# Mutating a minibinder against an FkbM family methyltransferase

The target is an FkbM family methyltransferase from a Candidatus Bathyarchaeota archaeon.

Target sequence, possibly a single domain: MKRWRSLLSKIKIHIKDISENPKLAFVFNKFLAITLRRLGFEEWMVDSERFLYRYMKPLHNGCFVDVGACFGIWTFFVAKRGYIVHAFEPSPKPYSFLVKNALPNIRVHNIALGDKNGEANLMLHEYPTRDSLIIKSRGFTGKTIKVRIKTLDSFNLWNVGLIKVDTEGYEIPVLLGAKKTILKWKPRIIIEVHEPIKEQLSKLIPLIKAFGYNMTIKYKMGKFPVLICEPEYARHP

Starting binder sequence: MKTPEERIEIFEEVVDFTEEVIEEFREIKKDLSKKDQKKAQALIDLAYEFVDLLLDRIDKLAKEIREAAQ

The two are predicted to dock like this:
């Protein structure tokens, strides 16, 4: 429809600006999640993020592990395609939203993933889309809450086909706690890389290679690296 | 497949939620810089356009139901 295309054009103009304001991003991400959940409306994903659509399919018909699920945009995207999804979100407001809006094939966990079991301090921000186990100055309220932390391996998940990690700087501990799961099931892995970018890449690249994976680096909005990691299968006759 | 009646219910739920989102943008707007207030207003305007599109789809489905019932 002409009116839908016109609306999409207007949204695209403003989406870049939204990502720079956490208050606006918080409300807008909730709006996106509901339209995706209720209508399957995918058209307003920005062009710079559309490349993810082809990779958000679990290998070997496996389940999706959404680490840092937030309001569940990718959780709902994959769940509506019939895959089991395990969504991990330690922040209270996004977690409550996920539980309220979960589909029957979504398992929501109010748990931070990391490299050990125990408790960790979650750094609360004005808008929970930025909540992190890593201290961030912008929007940090000065308040923390205690959250349960577990390794992904401790869940003993079956047939993991896709893992997406977007934990606002805690990606390396998540991967270290998922070593057995990754080596056993060989899922596709998608990692959103956060500041400091050069330091994070210098650690992530060797780690992913040590798992026996190939990677491609793509960029959100031309700036933010996303690692698309595929298992390196042995060549056979 | 969803019936026209089921589709109307879904669209009405999304309209209600979108109106809640509009109010949330309005509350946030009060505390923003002048530059960011313009961005918030643009998002509010887009959300109203989205509601109008949904209401138009509801009206068309309602017309279909009435015509099928004659």

Every structure and effect described here is computed rather than measured.

## Step 1: K34P, L43A and F50L

Q: Is the binder with K34P, L43A and F50L predicted to hold onto the target as well as before?

A: Yes, and far better. Binder F50 lies against target W4, L7, F31, T35 and W44, whereas the smaller L50 meets F31 and L39. Binder L43 rests on target I18 and L24, while A43 only grazes I18 and F28. Position 34 makes no lasting contact either way.

Binder L32 and L54 now reach target L24 and L39 respectively, although binder I10 eases off target R38 and binder L46 leaves target L7. Smaller side chains may let the helices settle better, but no single mutation can be credited. This variant becomes the parent sequence.

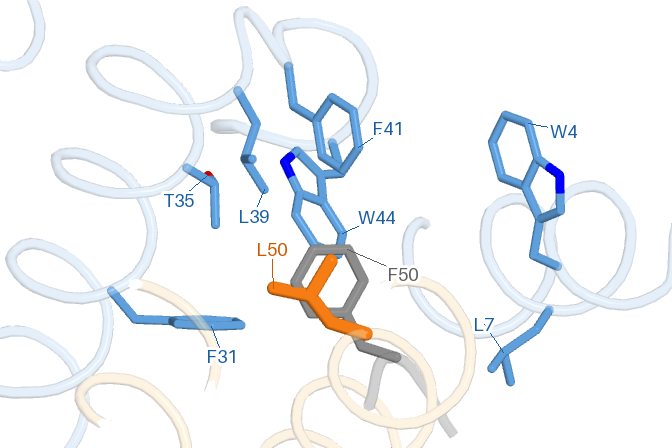
Binder F50L (old side chain gray, new orange) is shown among target residues in blue, including W4, F31, L39 and W44. Only one of the repeated predictions is pictured each time, with dashes for its possible hydrogen bonds; only those that persist from model to model count as bonds in the text.

## Step 2: A42P and E49Q

Q: True or false: A42P with E49Q would boost the binder's predicted affinity.

A: False; predicted affinity falls steeply. In the parent sequence, A42 skims target H14 and E49 lies against target L7. The variant cannot be placed reliably, so its contacts are unknown. Proline lacks a backbone hydrogen-bond donor and may disrupt the binder's second helix, though E49Q could also contribute.

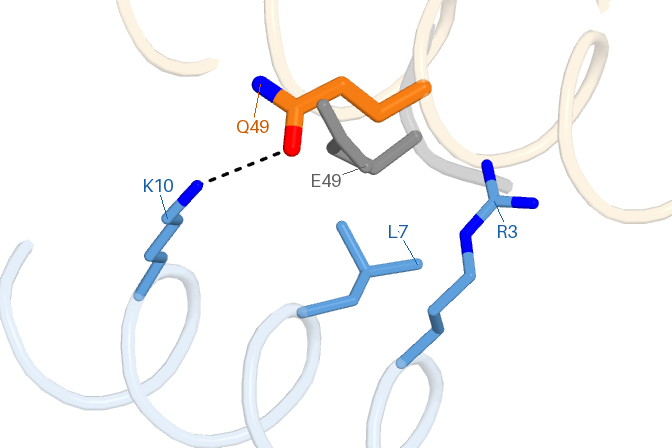
Binder E49Q is shown with target R3, L7 and K10.

## Step 3: F17E and L53I

Q: Would F17E and L53I tighten or loosen the modelled grip on the target?

A: Loosen it. Binder F17 contacts target K30, I34 and F97; E17 keeps only I34 and adds a salt bridge to target R38. Binder L53 touches target W4, and I53 adds R3 and L7. The gains apparently fail to make up for the lost aromatic ring, although the two mutations are not separated. The parent sequence stays.

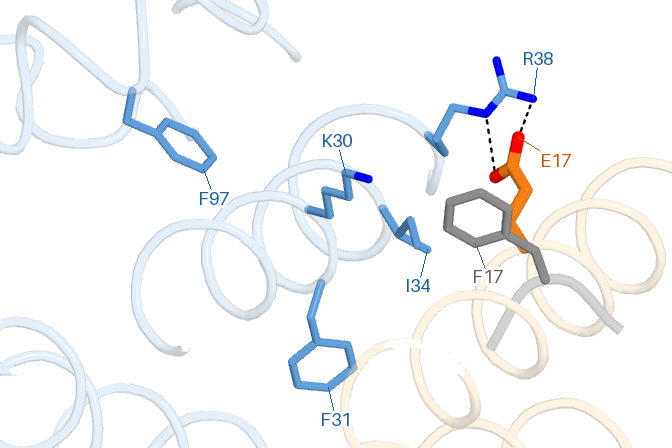
Binder F17E is shown with target K30, I34, R38 and F97.

## Step 4: F11P and F25M

Q: Are F11P and F25M predicted to make the binder stickier toward the target?

A: No, likely much less sticky. Binder F11 rests on target L39, and binder F25 covers target L24, V27 and F28. No dependable bound arrangement emerges for the variant. Proline may distort the first helix, and flexible methionine may cover that nonpolar patch less well than a flat ring.

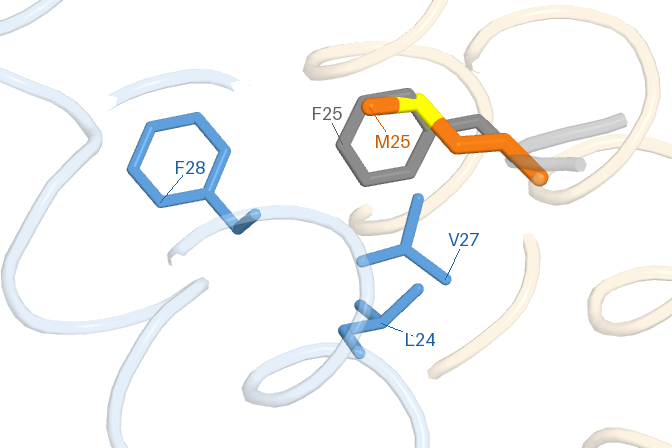
Binder F25M appears beside target L24, V27 and F28.

## Step 5: F17R and F25Y

Q: What is the predicted binding consequence of F17R with F25Y?

A: Decline. The drop is large, and the variant's placement is uncertain. Arginine puts a charge where binder F17 meets target K30, I34 and F97, and the lysine could repel it. Tyrosine adds a hydroxyl where binder F25 faces nonpolar target L24, V27 and F28. Either could be costly.

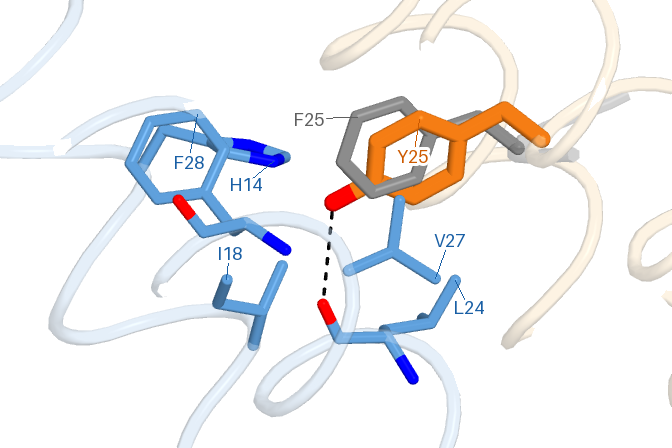
Binder F25Y appears with target residues including L24, V27 and F28.

## Step 6: I10E and A40L

Q: What would you expect if I10E and A40L were applied to the binder?

A: Expect much weaker binding. Binder position 10 only brushes target R38 before and after. Binder A40 grazes target L24, and L40 grazes I18 as well. However, the binder shifts: its F25 leaves target F28, its L32 leaves target L24, and its D36 loses a hydrogen bond to target N21. Binder K2 also approaches the like-charged target K80. Extra bulk at 40 may drive the shift, but the light local contacts do not establish that.

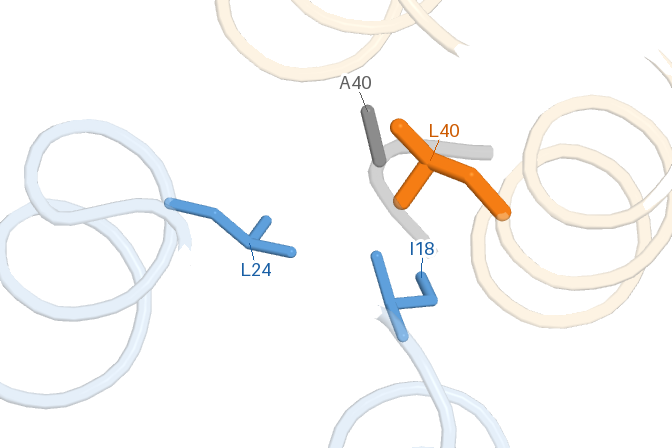
Binder A40L is drawn with target I18 and L24.

## Step 7: F17G and L50V

Q: Is the variant with F17G and L50V predicted to hold on as well as the parent sequence?

A: No, far less well. Binder G17 retains only a faint touch on target I34, giving up K30 and F97. Binder V50 keeps target F31 but trades L39 for L7. Gains elsewhere, including a salt bridge from binder R7 to target E43, do not rescue it. Lost nonpolar surface and glycine's low helix propensity are plausible causes.

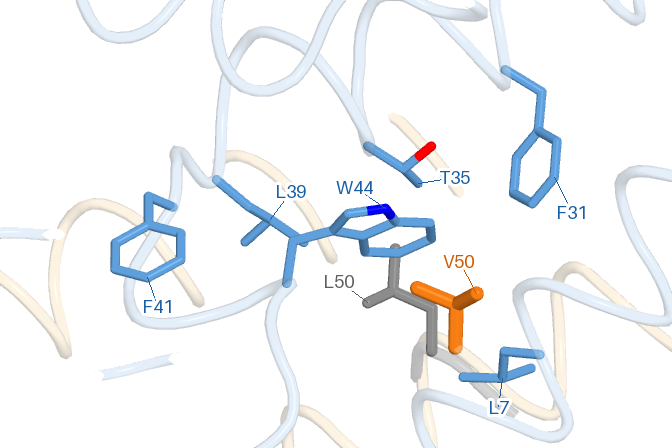
Binder L50V is drawn with target residues including L7, F31 and L39.

## Step 8: L46E and E49K

Q: True or false: L46E with E49K would raise the computed affinity.

A: False; computed affinity drops sharply, and no reliable complex emerges. Binder L46 nestles among target I11, F28, F31 and W44, where burying a glutamate would probably be costly. Binder E49 lies on target L7, and reversing its charge could bring repulsion from nearby target R3 and K10.

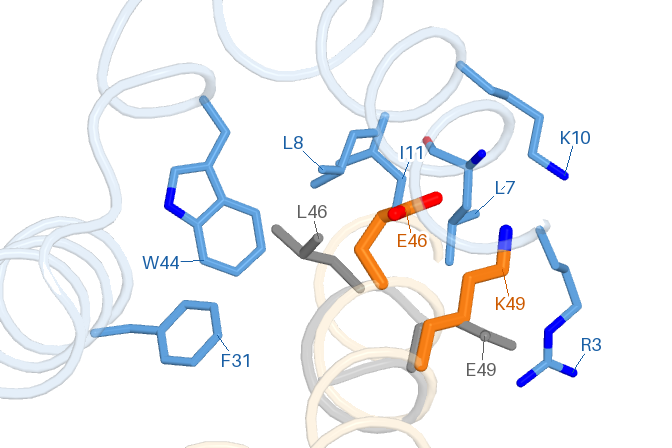
Binder L46E and E49K are overlaid on the parent pose, with target residues including R3, K10, I11 and F31.

## Step 9: V14L and I28L

Q: Would V14L and I28L tighten or loosen the predicted grip?

A: Loosen it greatly. Binder V14 sits against target R38 and L39, and binder I28 against target K23 and V27. The variant has no trustworthy placement, so new contacts cannot explain the result. Both mutations stay hydrophobic, suggesting that size or branching matters at one or both sites.

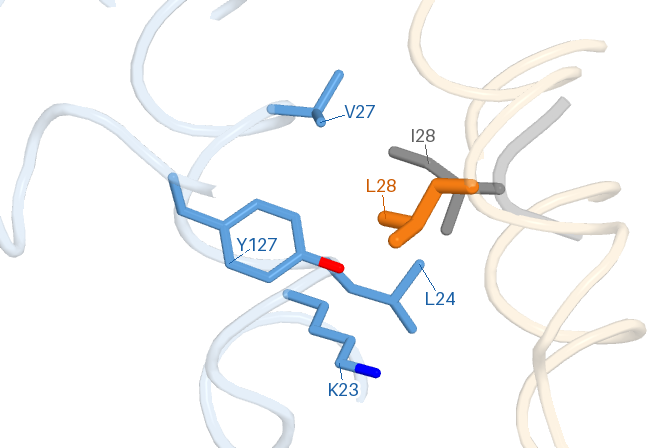
Binder I28L is shown with target K23, L24, V27 and Y127.

## Step 10: L32V, L46M and L50Q

Q: Are L32V, L46M and L50Q expected to make the binder stickier?

A: No, likely far less sticky. All three leucines meet nonpolar target residues: binder L32 touches L24, binder L46 touches I11, F28, F31 and W44, and binder L50 touches F31 and L39. The variant's contacts are unresolved. Polar glutamine in a hydrophobic site is a reasonable suspect, but the other mutations may share the blame.

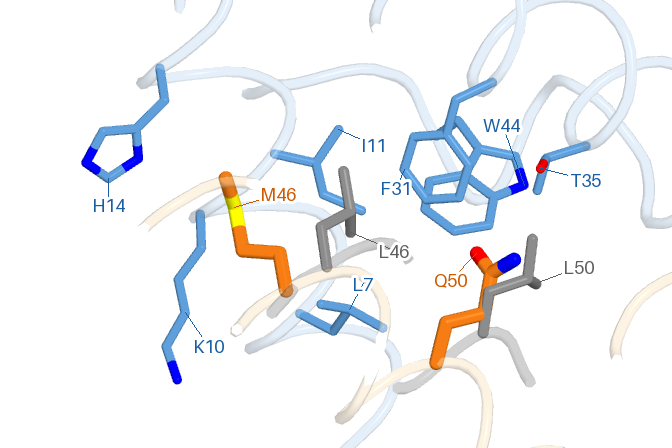
Binder L46M and L50Q appear with target residues including I11, F31 and W44.

## Step 11: L46I and A47S

Q: What is the predicted binding consequence of L46I with A47S?

A: Improvement. Binder I46 keeps target I11, F28 and F31, and exchanges W44 for K10 and H14. Binder S47 touches target F31 more lightly than A47 does. Elsewhere, binder V21 gains target V27, binder I28 gains target L24, and binder K39 forms a salt bridge with target E20. Isoleucine's branching may suit this surface, though its effect is not isolated from the serine's. Both mutations join the parent sequence.

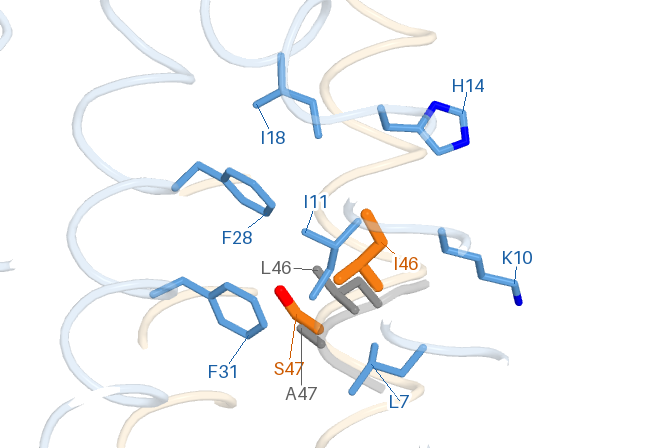
Binder L46I and A47S appear with target residues including K10, I11, H14, F28 and F31.

## Step 12: R7K and F11M

Q: What would you expect if R7K and F11M were applied to the binder?

A: Expect stronger binding, probably. Binder position 7 has no persistent target contact as either residue, and binder M11 only brushes target L39, on which F11 rests. The contacts do not explain the gain. Both mutations join the parent sequence.

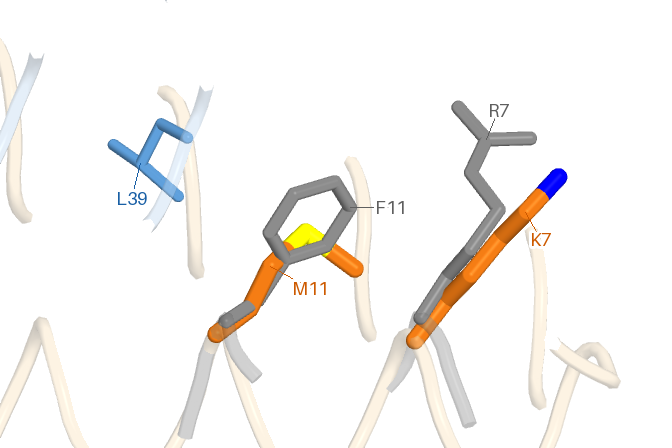
Binder F11M and R7K are drawn with target L39.

## Step 13: T18F, V21L and A43V

Q: Is the variant with T18F, V21L and A43V predicted to hold on as well as before?

A: No, far less well. Binder T18, V21 and A43 sit against target F31, V27 and I18 respectively. Every replacement is larger, so crowding is a plausible cause, but the variant's position is too uncertain to locate any clash.

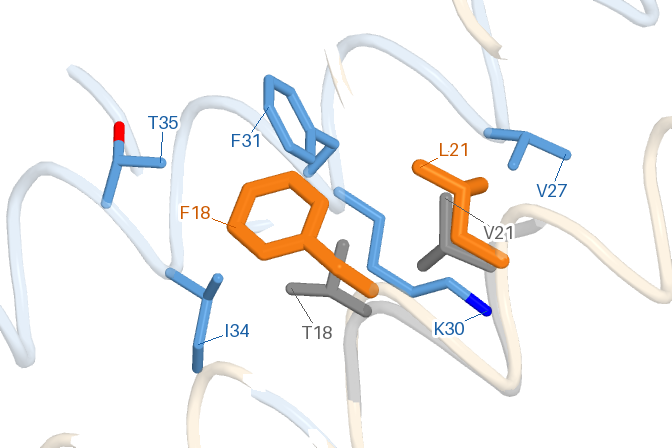
Binder T18F and V21L are overlaid on the parent pose, with target residues including V27, F31 and I34.

## Step 14: K39R and L53Y

Q: True or false: K39R with L53Y would boost predicted affinity.

A: False; predicted affinity goes down a long way. Binder K39 touches target D17 and forms a salt bridge with E20, whereas R39 concentrates on D17, with a salt bridge and a hydrogen bond to its backbone. Binder Y53 meets target R3 and W4, as L53 does. Despite some gains elsewhere, binder I46 loses target F28 and F31, and binder I28 loses target L24. These nonpolar losses may outweigh the new bonds. The parent sequence stays.

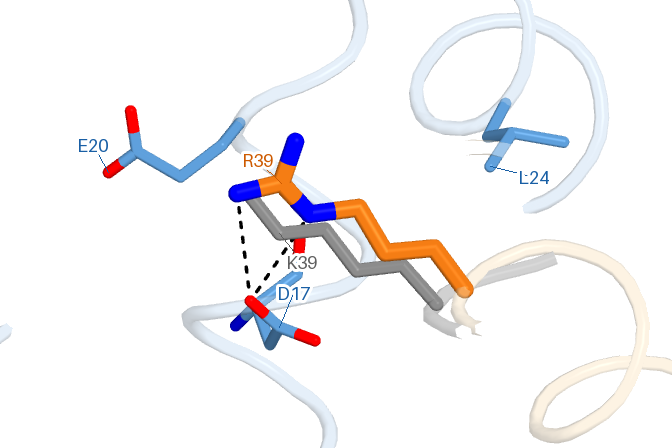
Binder K39R is shown with target D17, E20 and L24.

## Step 15: D36P and D52R

Q: Would D36P and D52R tighten or loosen the modelled grip?

A: Loosen it greatly, leaving no dependable bound arrangement. Binder D36 hydrogen-bonds to target N21, which a proline side chain cannot do. Binder D52 skims target R3, so arginine could bring like charges together. Either may contribute, and neither mutation is kept.

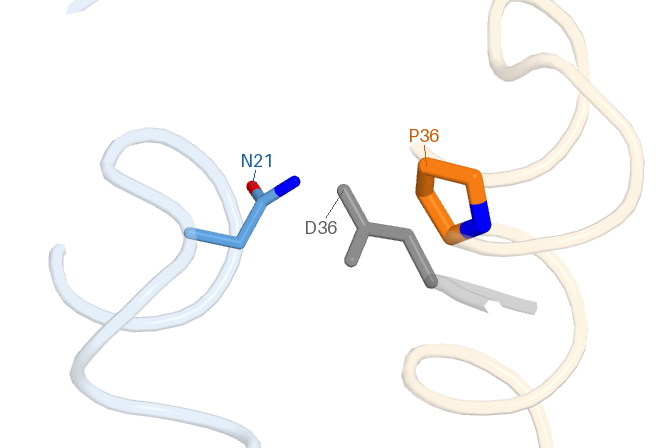
Binder D36P is shown with target N21.

## The design with R7K, F11M, K34P, L43A, L46I, A47S and F50L

The best design comes from step 12 and also carries the mutations of steps 1 and 11. It is predicted to bind far better than the starting binder.

Final sequence: MKTPEEKIEIMEEVVDFTEEVIEEFREIKKDLSPKDQKKAQAAIDISYELVDLLLDRIDKLAKEIREAAQ

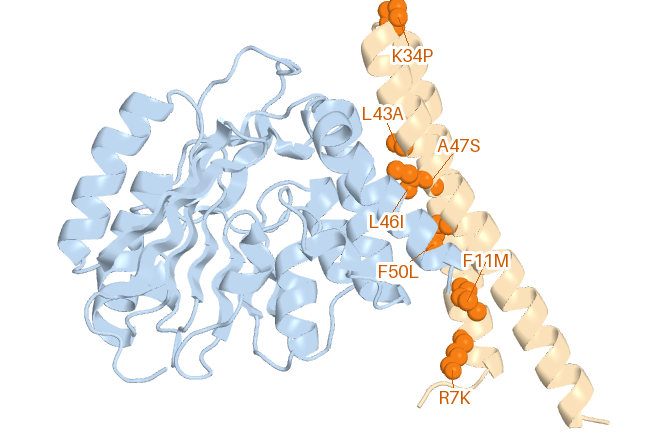
The whole final complex shows the target in pale blue, the binder in pale orange and the side chains that differ from the start as orange spheres.

## What this target wants from a binder

The predictions favor two helices presenting a closely fitted hydrophobic face. On the first, aromatic binder F17 covers target K30, I34 and F97, and binder F25 covers target L24, V27 and F28, supported by the binder's branched V14, T18, V21 and I28. Binder L32 reaches target L24 from the loop. The second helix does best with a small A43 against target I18, a branched I46 among target I11, F28 and F31, and leucines at 50, 53 and 54 around target W4 and L39.

Polar partners line the edges. Binder E13, E24, E49 and D56 pair with target R38, K30, K10 and R3 respectively, binder K39 with target E20, and binder D36 with target N21.

Because mutations come in groups, the cautions are inferences. The predictions disfavor proline at binder positions 11, 36 and 42, although the best design has one at 34. They also disfavor replacing either phenylalanine at 17 or 25, putting polar side chains at 46 or 50, adding bulk at snug sites, and placing positive charge near target R3 and K10. A new salt bridge appears to be a poor trade for well-fitted nonpolar contact.